The target was a bacterial calcium-binding protein. Its site combined nonpolar side chains on strands and loops with charged residues on neighboring strands and helices.

Target sequence: MIDEAVVDCYNESEQAMGLFTMIEESLSLPFPITIFGVQVTVEAVRQNDTGEVVAVCTRGRERQNIPIVDLPLPTPRPKGAEWIEAYRRWARGR

Starting nanobody: DVQLVESGGGSVQAGGSLRLSCAASGKLPSRYAYGWFRQAPGKEREGVAAGLSSSGATYYADSVKGRFTVSLDNAENTVYLQMNSLKPEDTALYYCAAGKLGDSGDLNGDSAPYWGQGTQVTVSS

Predicted starting complex, target first:
């Protein structure tokens, strides 16, 4: 999965963008998550100004970005969540 | 292993304030979620507030939003819950919880790896 996403990438910035592209194409959105009993909706994924992949999360009228490496995933996982897991493994191995 | 110890509970009149502390013994991972639950007599346990150590994002149950603030002191390995404008409905046993970030698990109450024993908050009218 990681190898597939980073074909022809020469640096970490290009690799992160490749993994983001796979997440953006594959992840079924929106989906709910629960953080210690508080439900939050994942509405979208983005890359921030430093190239880090973030989830756009909302509860009520509040909107906060959570780094995708920190995003708790629900059970059952949304379609395409395997690419989030690939991104996390890539981020840990750097 | 990590053990969580809550303190700061007590009795207070409605409209008052309390600050709960949750001290971690042992070493928390560098990236973790933290939060507070409460359980009133005859009710199911409910999530009150949650935060993420890395991003600083915090979330609150609708019933406490604007009155409670969850925070983290990384230097002291301590999670706080500042409770203002307390109401009798806030009377409950309050529990601290923490769990490692970066795994593929859901961090609801069924999957949280570390729990405190609870501290009682009683709000009289």
């Amino acid at each position: 999965m990681i190898d597939e996403a980073v074909v022809d990438c020469y640096n970490e910035s290009e690799q992160a963008m490749g993994l983001f592209t796979m997440i953006e194409e594959s992840l079924s959105l929106p989906f709910p998550i629960t953080i210690f009993g508080v439900q939050v909706t994942v509405e979208a994924v983005r890359q921030n100004d430093t190239g880090e992949v973030v989830a756009v999360c909302t509860r009520g009228r509040e909107r906060q970005n959570i780094p995708i490496v920190d995003l708790p995933l629900p059970t059952p996982r949304p379609k395409g969540a395997e690419w989030i897991e690939a991104y996390r493994r890539w981020a840990r191995g750097r | 292993d990590v053990q969580l110890v809550e303190s700061g509970g007590g009795s207070v009149q409605a409209g008052g304030s309390l600050r709960l502390s949750c001290a971690a013994s042992g070493k928390l991972p560098s990236r973790y979620a933290y939060g507070w639950f409460r359980q009133a007599p005859g009710k199911e346990r409910e999530g009150v507030a949650a935060g993420l150590s890395s991003s600083g994002a915090t979330y609150y149950a609708d019933s406490v939003k604007g009155r409670f603030t969850v925070s983290l002191d990384n230097a002291e390995n301590t999670v706080y819950l500042q409770m203002n404008s307390l109401k009798p409905e806030d009377t409950a046993l309050y529990y601290c919880a923490a769990g490692k970030l970066g795994d593929s698990g859901d961090l609801n109450g069924d999957s949280a790896p570390y729990w405190g024993q609870g501290t009682q908050v009683t709000v009289s009218s």

Structures and binding effects alike were computed, and none was measured. Numbering runs sequentially along each chain, without an antibody scheme. Substituted residues always belong to the binder, and the partners they touch to the target. Each design was compared with the parent sequence, the best found up to that point.

Initially, the binder's CDR2 lay against target I35 and I66, while residues from CDR1, CDR3 and the framework surrounded target F36.

The first design, R31->Y, replaced a CDR1 arginine that formed a salt bridge with target D70. Predicted affinity decreased sharply, and no reliable pose emerged. Tyrosine is uncharged, so loss of the ion pair was the likely cause.

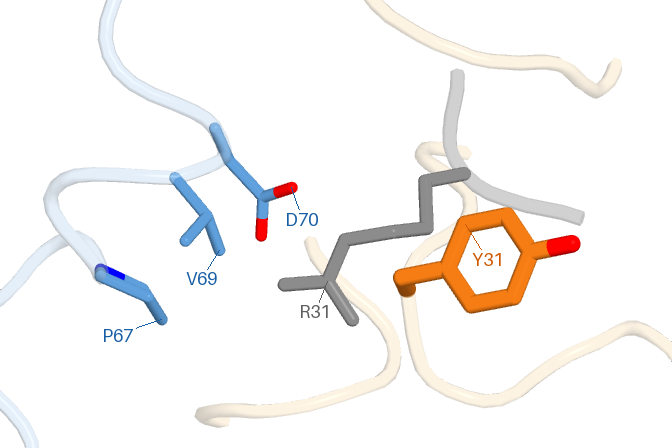
R31->Y near target P67, V69 and D70, with the old side chain gray, the new one orange and target residues blue. The close-ups each come from a single predicted structure, whose polar contacts are dashed; the description keeps to bonds found in a majority of the models.

Y34->R + D103->E altered a CDR1 residue that grazed F36 and a CDR3 residue hydrogen-bonded through backbone to R88. The pair was predicted to weaken binding. E103 formed a salt bridge with R92, but binder K65 came close to the like-charged target R59, and some packing on I35 and G37 disappeared. These costs may have outweighed the gain.

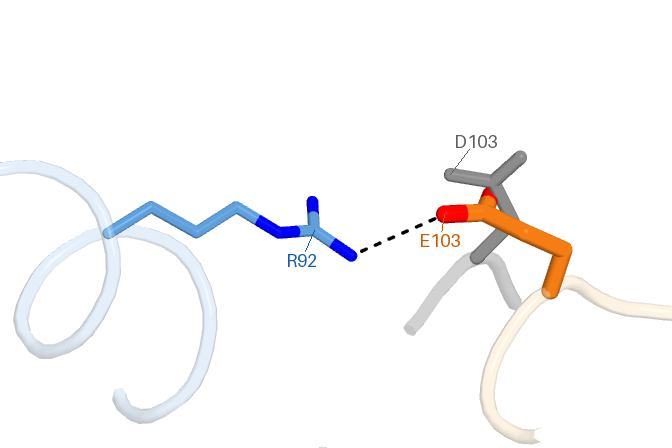
D103->E beside target R92.

In CDR3, L107->F changed a leucine that packed on F36 and P72 and made a backbone-to-backbone hydrogen bond with F36. This was a poorer predicted binder. Phenylalanine kept the packing but lost the bond, suggesting that its ring held the two main chains out of register.

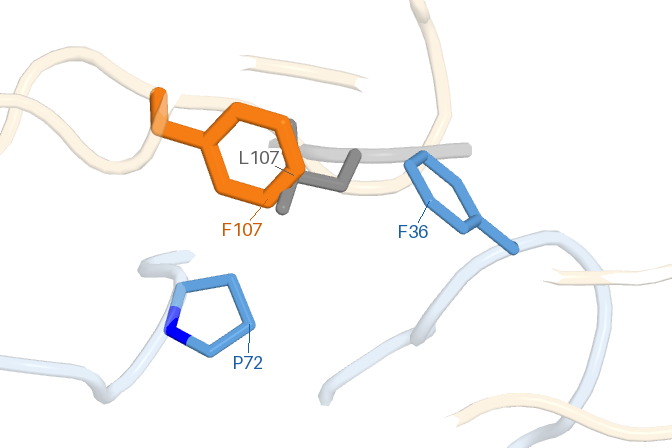
L107->F with target F36 and P72, the old binder overlaid on the new pose.

G99->F + G102->Q + G105->F enlarged CDR3 glycines lying, respectively, near F36, near V69, R88 and R92, and near L73 and R77. Predicted affinity was far lower, with no dependable pose. Crowding or lost backbone freedom could have been responsible.

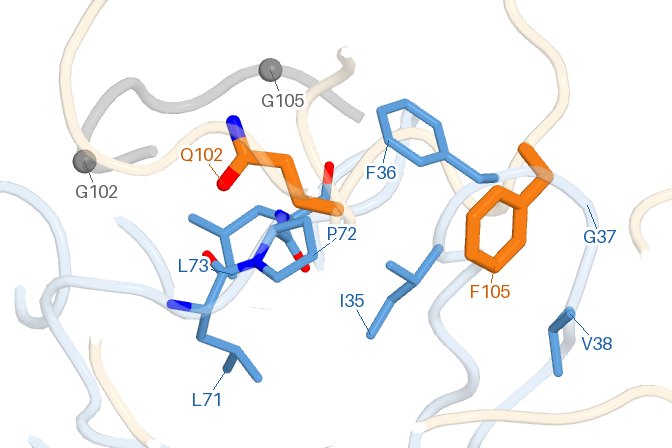
G102->Q + G105->F overlaid on the earlier pose, near target I35 to V38 and L71 to L73.

S54->Y + G105->W replaced a CDR2 serine hydrogen-bonded to D70 and the glycine that skimmed L73 and R77. The combination was computed to be unfavorable. Y54 still bonded to D70 and added packing there and on P67, whereas W105 found no lasting partner. An unburied tryptophan might have offset that packing.

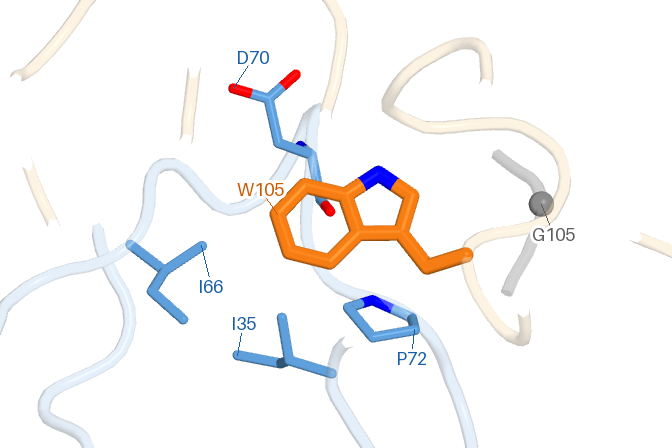
G105->W with target I35, I66, D70 and P72, the old binder overlaid on the new pose.

S104->G removed a CDR3 side chain at a position with a backbone hydrogen bond to R77. Predicted affinity increased, and this became the parent sequence. G104 had no persistent contact, so the interface did not explain the gain; glycine may have allowed an easier turn.

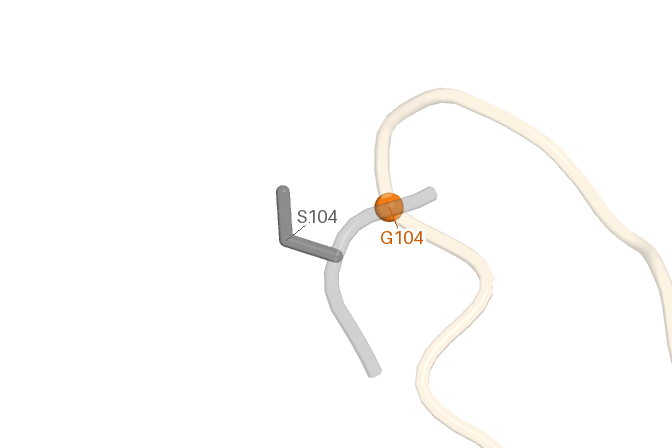
S104->G, the old binder overlaid on the new pose, with no target residue close enough to draw.

Next came S54->F + L101->G, where the serine now only brushed D70 and the CDR3 leucine packed against it. Binding was predicted to weaken greatly. F54 packed on P67 and D70, but G101 hardly reached D70, and binder R31 stopped packing there. The ring apparently could not replace the lost cover around this aspartate.

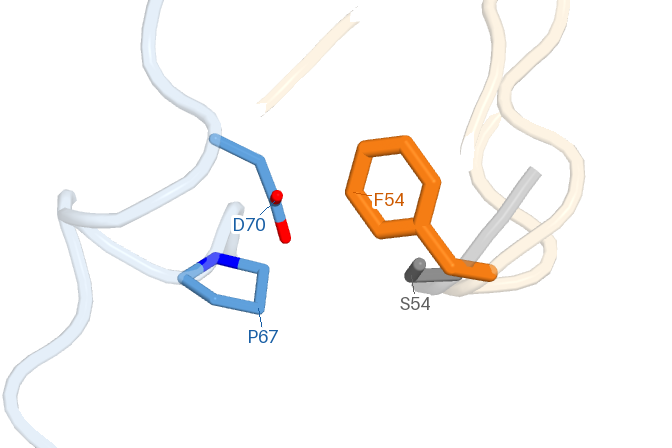
S54->F beside target P67 and D70.

S54->Y + S55->L + N108->G changed CDR2 serines lightly touching D70, N65 and P67, plus a CDR3 asparagine that packed on T34 and P74 and bonded to the T34 backbone. Predicted affinity was lower. Y54 engaged P67 and D70, and L55 packed on Q64 and I66. However, G108 lost its contacts, binder T58 its bond to Q64, and binder Y59 its packing on Q64 and I66. The new side chains seemed to displace existing interactions.

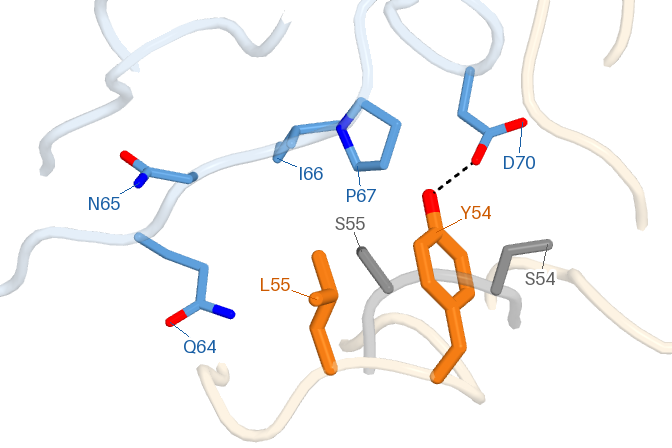
S54->Y + S55->L along target Q64 to P67 and D70.

Within CDR3, A97->L + G102->Q + P113->W enlarged two residues packed on F36 and a glycine bordering V69, D70 and R88. The result was a much poorer predicted binder without a credible pose. The pocket around F36 may have been overfilled, although the glutamine could also have contributed.

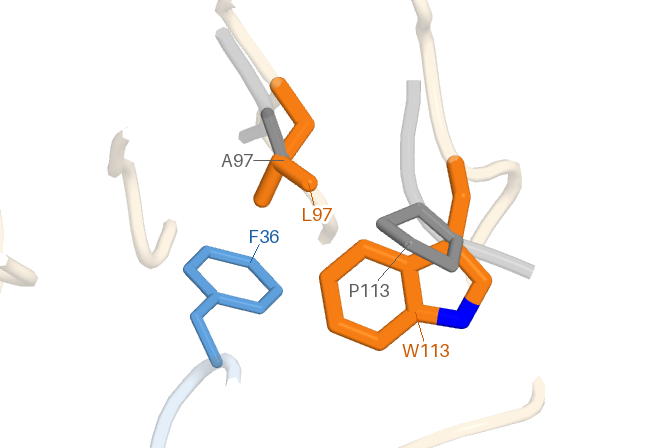
A97->L + P113->W around target F36.

R31->K + A97->T + G105->S affected the arginine that paired with and packed on D70, the alanine against F36, and a glycine near P72. Predicted affinity decreased. K31 retained the salt bridge without the packing, T97 still met F36, and S105 had no stable contact. Charge alone may not have reproduced arginine's fit.

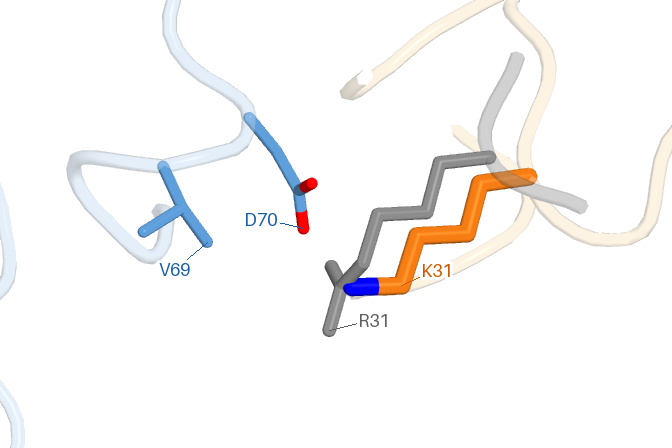
R31->K near target V69 and D70.

R31->K + D106->N combined the same substitution at the D70 partner with one at a CDR3 aspartate lacking steady contacts. This was computed to be strongly unfavorable. The salt bridge survived and N106 grazed P72, L73 and R77, but binder A57, Y59 and A97 lost packing on target Q64, R59 and F36, respectively. The interface appeared to loosen, though neither substitution could be singled out.

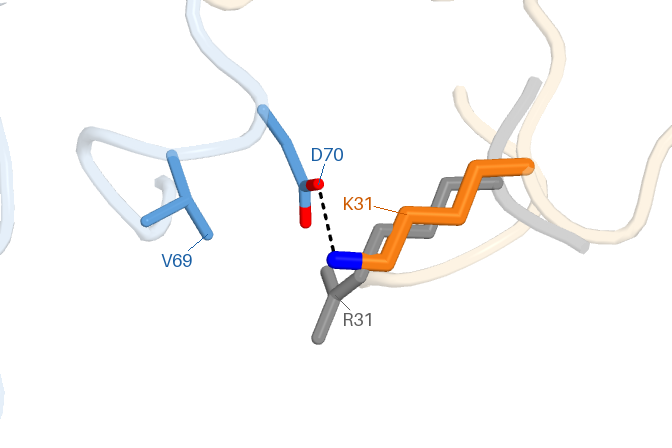
R31->K with target V69 and D70.

L52->H replaced a CDR2 leucine packed on I35 and I66. It was predicted to weaken binding substantially. Histidine left both isoleucines to hydrogen-bond with D70, and binder L101 shifted from D70 to P72. Despite new salt bridges elsewhere, giving up a nonpolar patch was probably too costly.

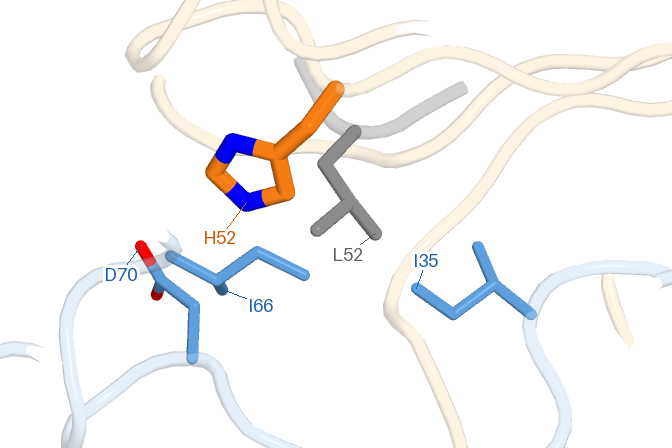
L52->H among target I35, I66 and D70.

N108->D + A112->I changed the asparagine resting on T34 and P74 and a CDR3 alanine then without regular contact. Predicted affinity was higher, and both substitutions were kept. D108 packed on T34 and traded a bond to the T34 backbone for one to G37, while I112 packed on F36. Fuller enclosure of that ring plausibly helped.

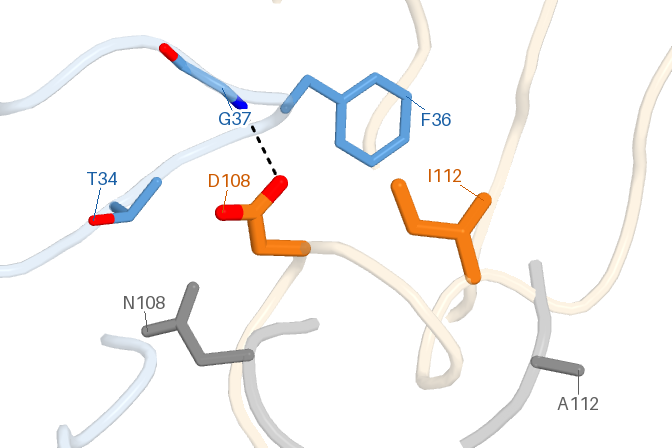
N108->D + A112->I with target T34, F36 and G37, the old binder overlaid on the new pose.

D108->T replaced the aspartate that packed on T34 and bonded to G37. Predicted affinity was essentially unchanged, so the parent sequence stood. Threonine preserved only the packing, implying that the hydrogen bond contributed little.

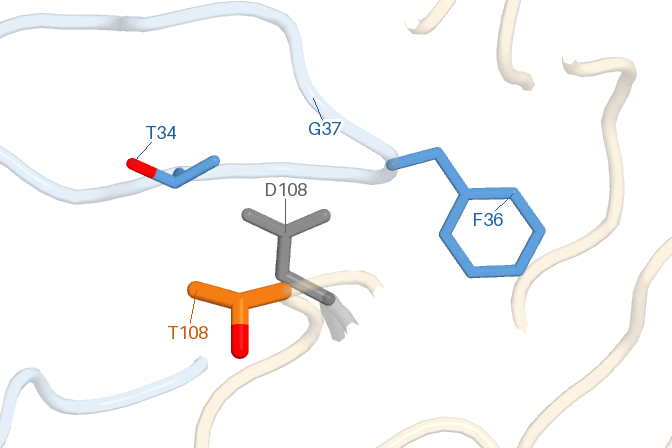
D108->T beside target T34, F36 and G37.

Y32->T + G99->S altered a CDR1 tyrosine with no consistent partner and the glycine at the edge of F36. The pair was predicted to strengthen binding and was carried forward. T32 remained unengaged, S99 packed on F36, and binder L52 gained packing on I35. Serine may have fitted where the earlier phenylalanine was too large, although an indirect effect of T32 remained possible.

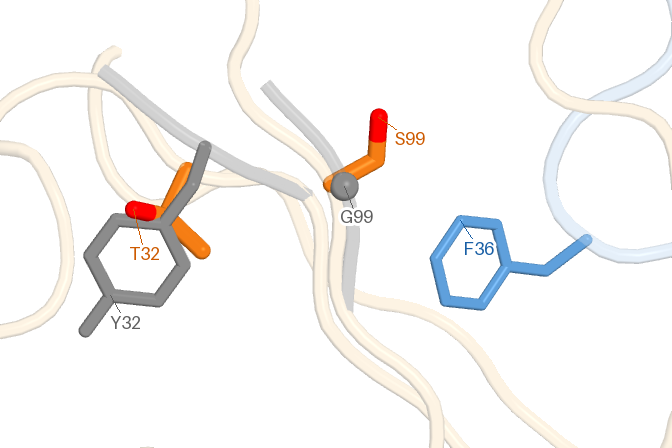
Y32->T + G99->S with target F36.

R31->W + A57->V replaced the salt-bridge partner of D70 and a CDR2 alanine packed on Q64. Predicted affinity decreased steeply. W31 lay on V69 and R92 and V57 added contact with I66, but the salt bridge vanished and binder S99 stopped packing on F36. As with tyrosine, an aromatic ring seemed unable to stand in for the charge.

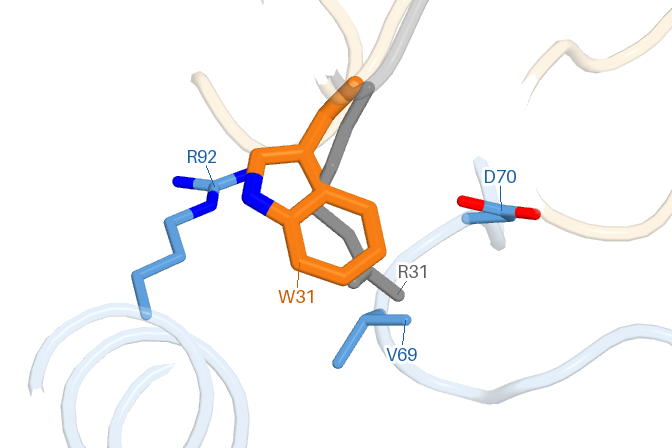
R31->W with target V69, D70 and R92, the old binder overlaid on the new pose.

A98->D + L107->G changed a CDR3 alanine near F36 and the leucine that packed on I35, F36 and P72 and bonded to the F36 backbone. This was a far poorer predicted binder, and its pose could not be trusted. Removing a hydrophobic anchor and placing a charge near the ring were both plausible causes.

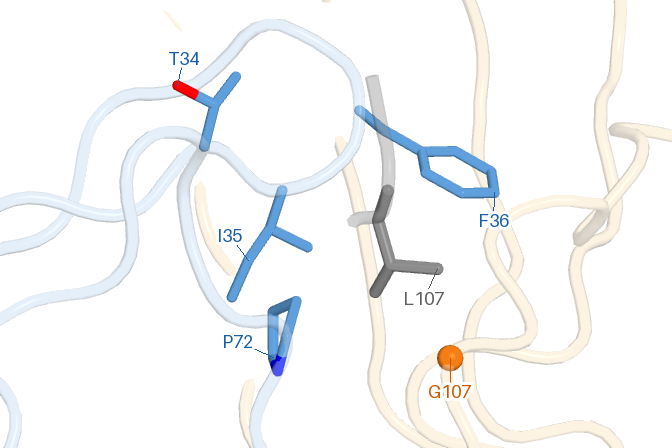
L107->G overlaid on the earlier pose, with target T34, I35, F36 and P72.

G104->A + I112->V added a methyl group to the glycine, by now backbone-bonded to R77, and trimmed the isoleucine against F36. These small changes were computed to be highly unfavorable. A104 lost the bond, while V112 still packed on F36. Together with the earlier serine result, this suggested that position 104 preferred no side chain, though a looser valine may have shared the cost.

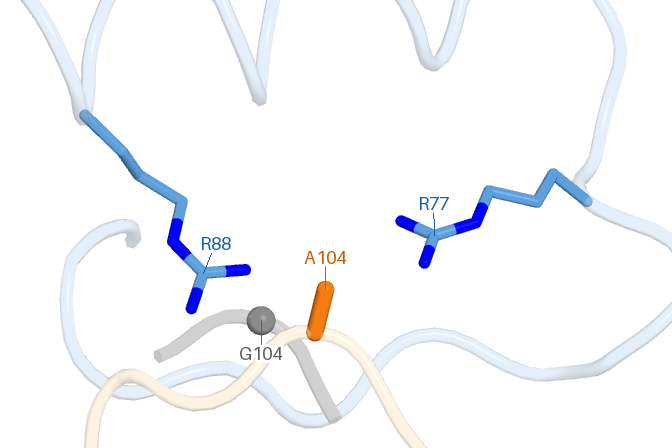
G104->A near target R77 and R88.

G105->N + D106->R + G109->E changed two CDR3 residues brushing P72 and L73 and another without stable contact. Predicted affinity increased, and all three were retained. R106 hydrogen-bonded to T75 and binder D103 gained a salt bridge with R92, while N105 only skimmed P72 and E109 stayed unengaged. The new polar interactions probably helped, but no substitution was tested alone.

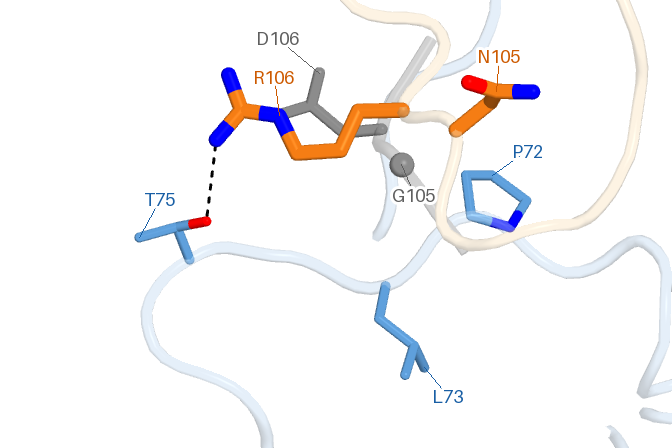
G105->N + D106->R near target P72, L73 and T75.

That design was the best overall, with a confidently modelled interface and much higher predicted affinity than the start. It carried Y32->T + G99->S + S104->G + G105->N + D106->R + N108->D + G109->E + A112->I.

Final nanobody: DVQLVESGGGSVQAGGSLRLSCAASGKLPSRTAYGWFRQAPGKEREGVAAGLSSSGATYYADSVKGRFTVSLDNAENTVYLQMNSLKPEDTALYYCAASKLGDGNRLDEDSIPYWGQGTQVTVSS

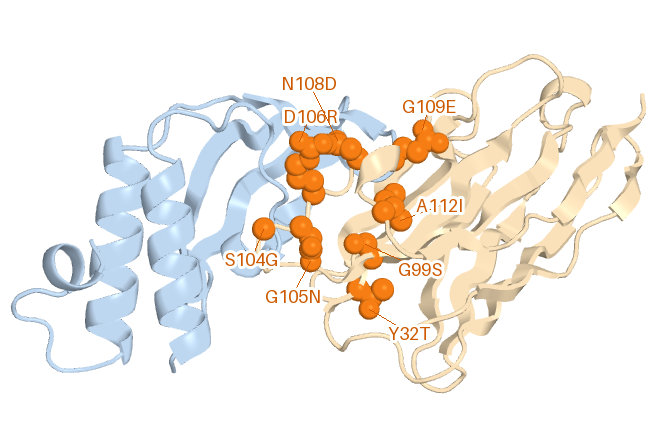
The final complex, with the target pale blue, the binder pale orange and side chains differing from the start as orange spheres.

The predictions favored a close, largely nonpolar enclosure of target F36, built from binder A33, F37, A50, A97, L107 and I112, with leucine at 107 preserving the backbone hydrogen bond. Target I35 and I66 were best served by binder L52 and Y59. Target D70 favored arginine at binder position 31, supported by S54 and L101. Around the rim, binder D62, K65 and D103 complemented the charges of target R59, E62 and R92, and binder R106 reached target T75. Glycine was preferred at binder position 104, while 108 accepted aspartate or threonine.

Features to avoid, according to the predictions, were an aromatic residue at binder position 31 or 107 and histidine in place of L52. With less certainty, because they were tested only in combinations, the same applied to lysine at 31, aromatic rings at 54 or 105, large side chains at 97, 99, 102 or 113, and glycine at 101 or 107. New contacts seldom compensated for disturbing those that already fitted.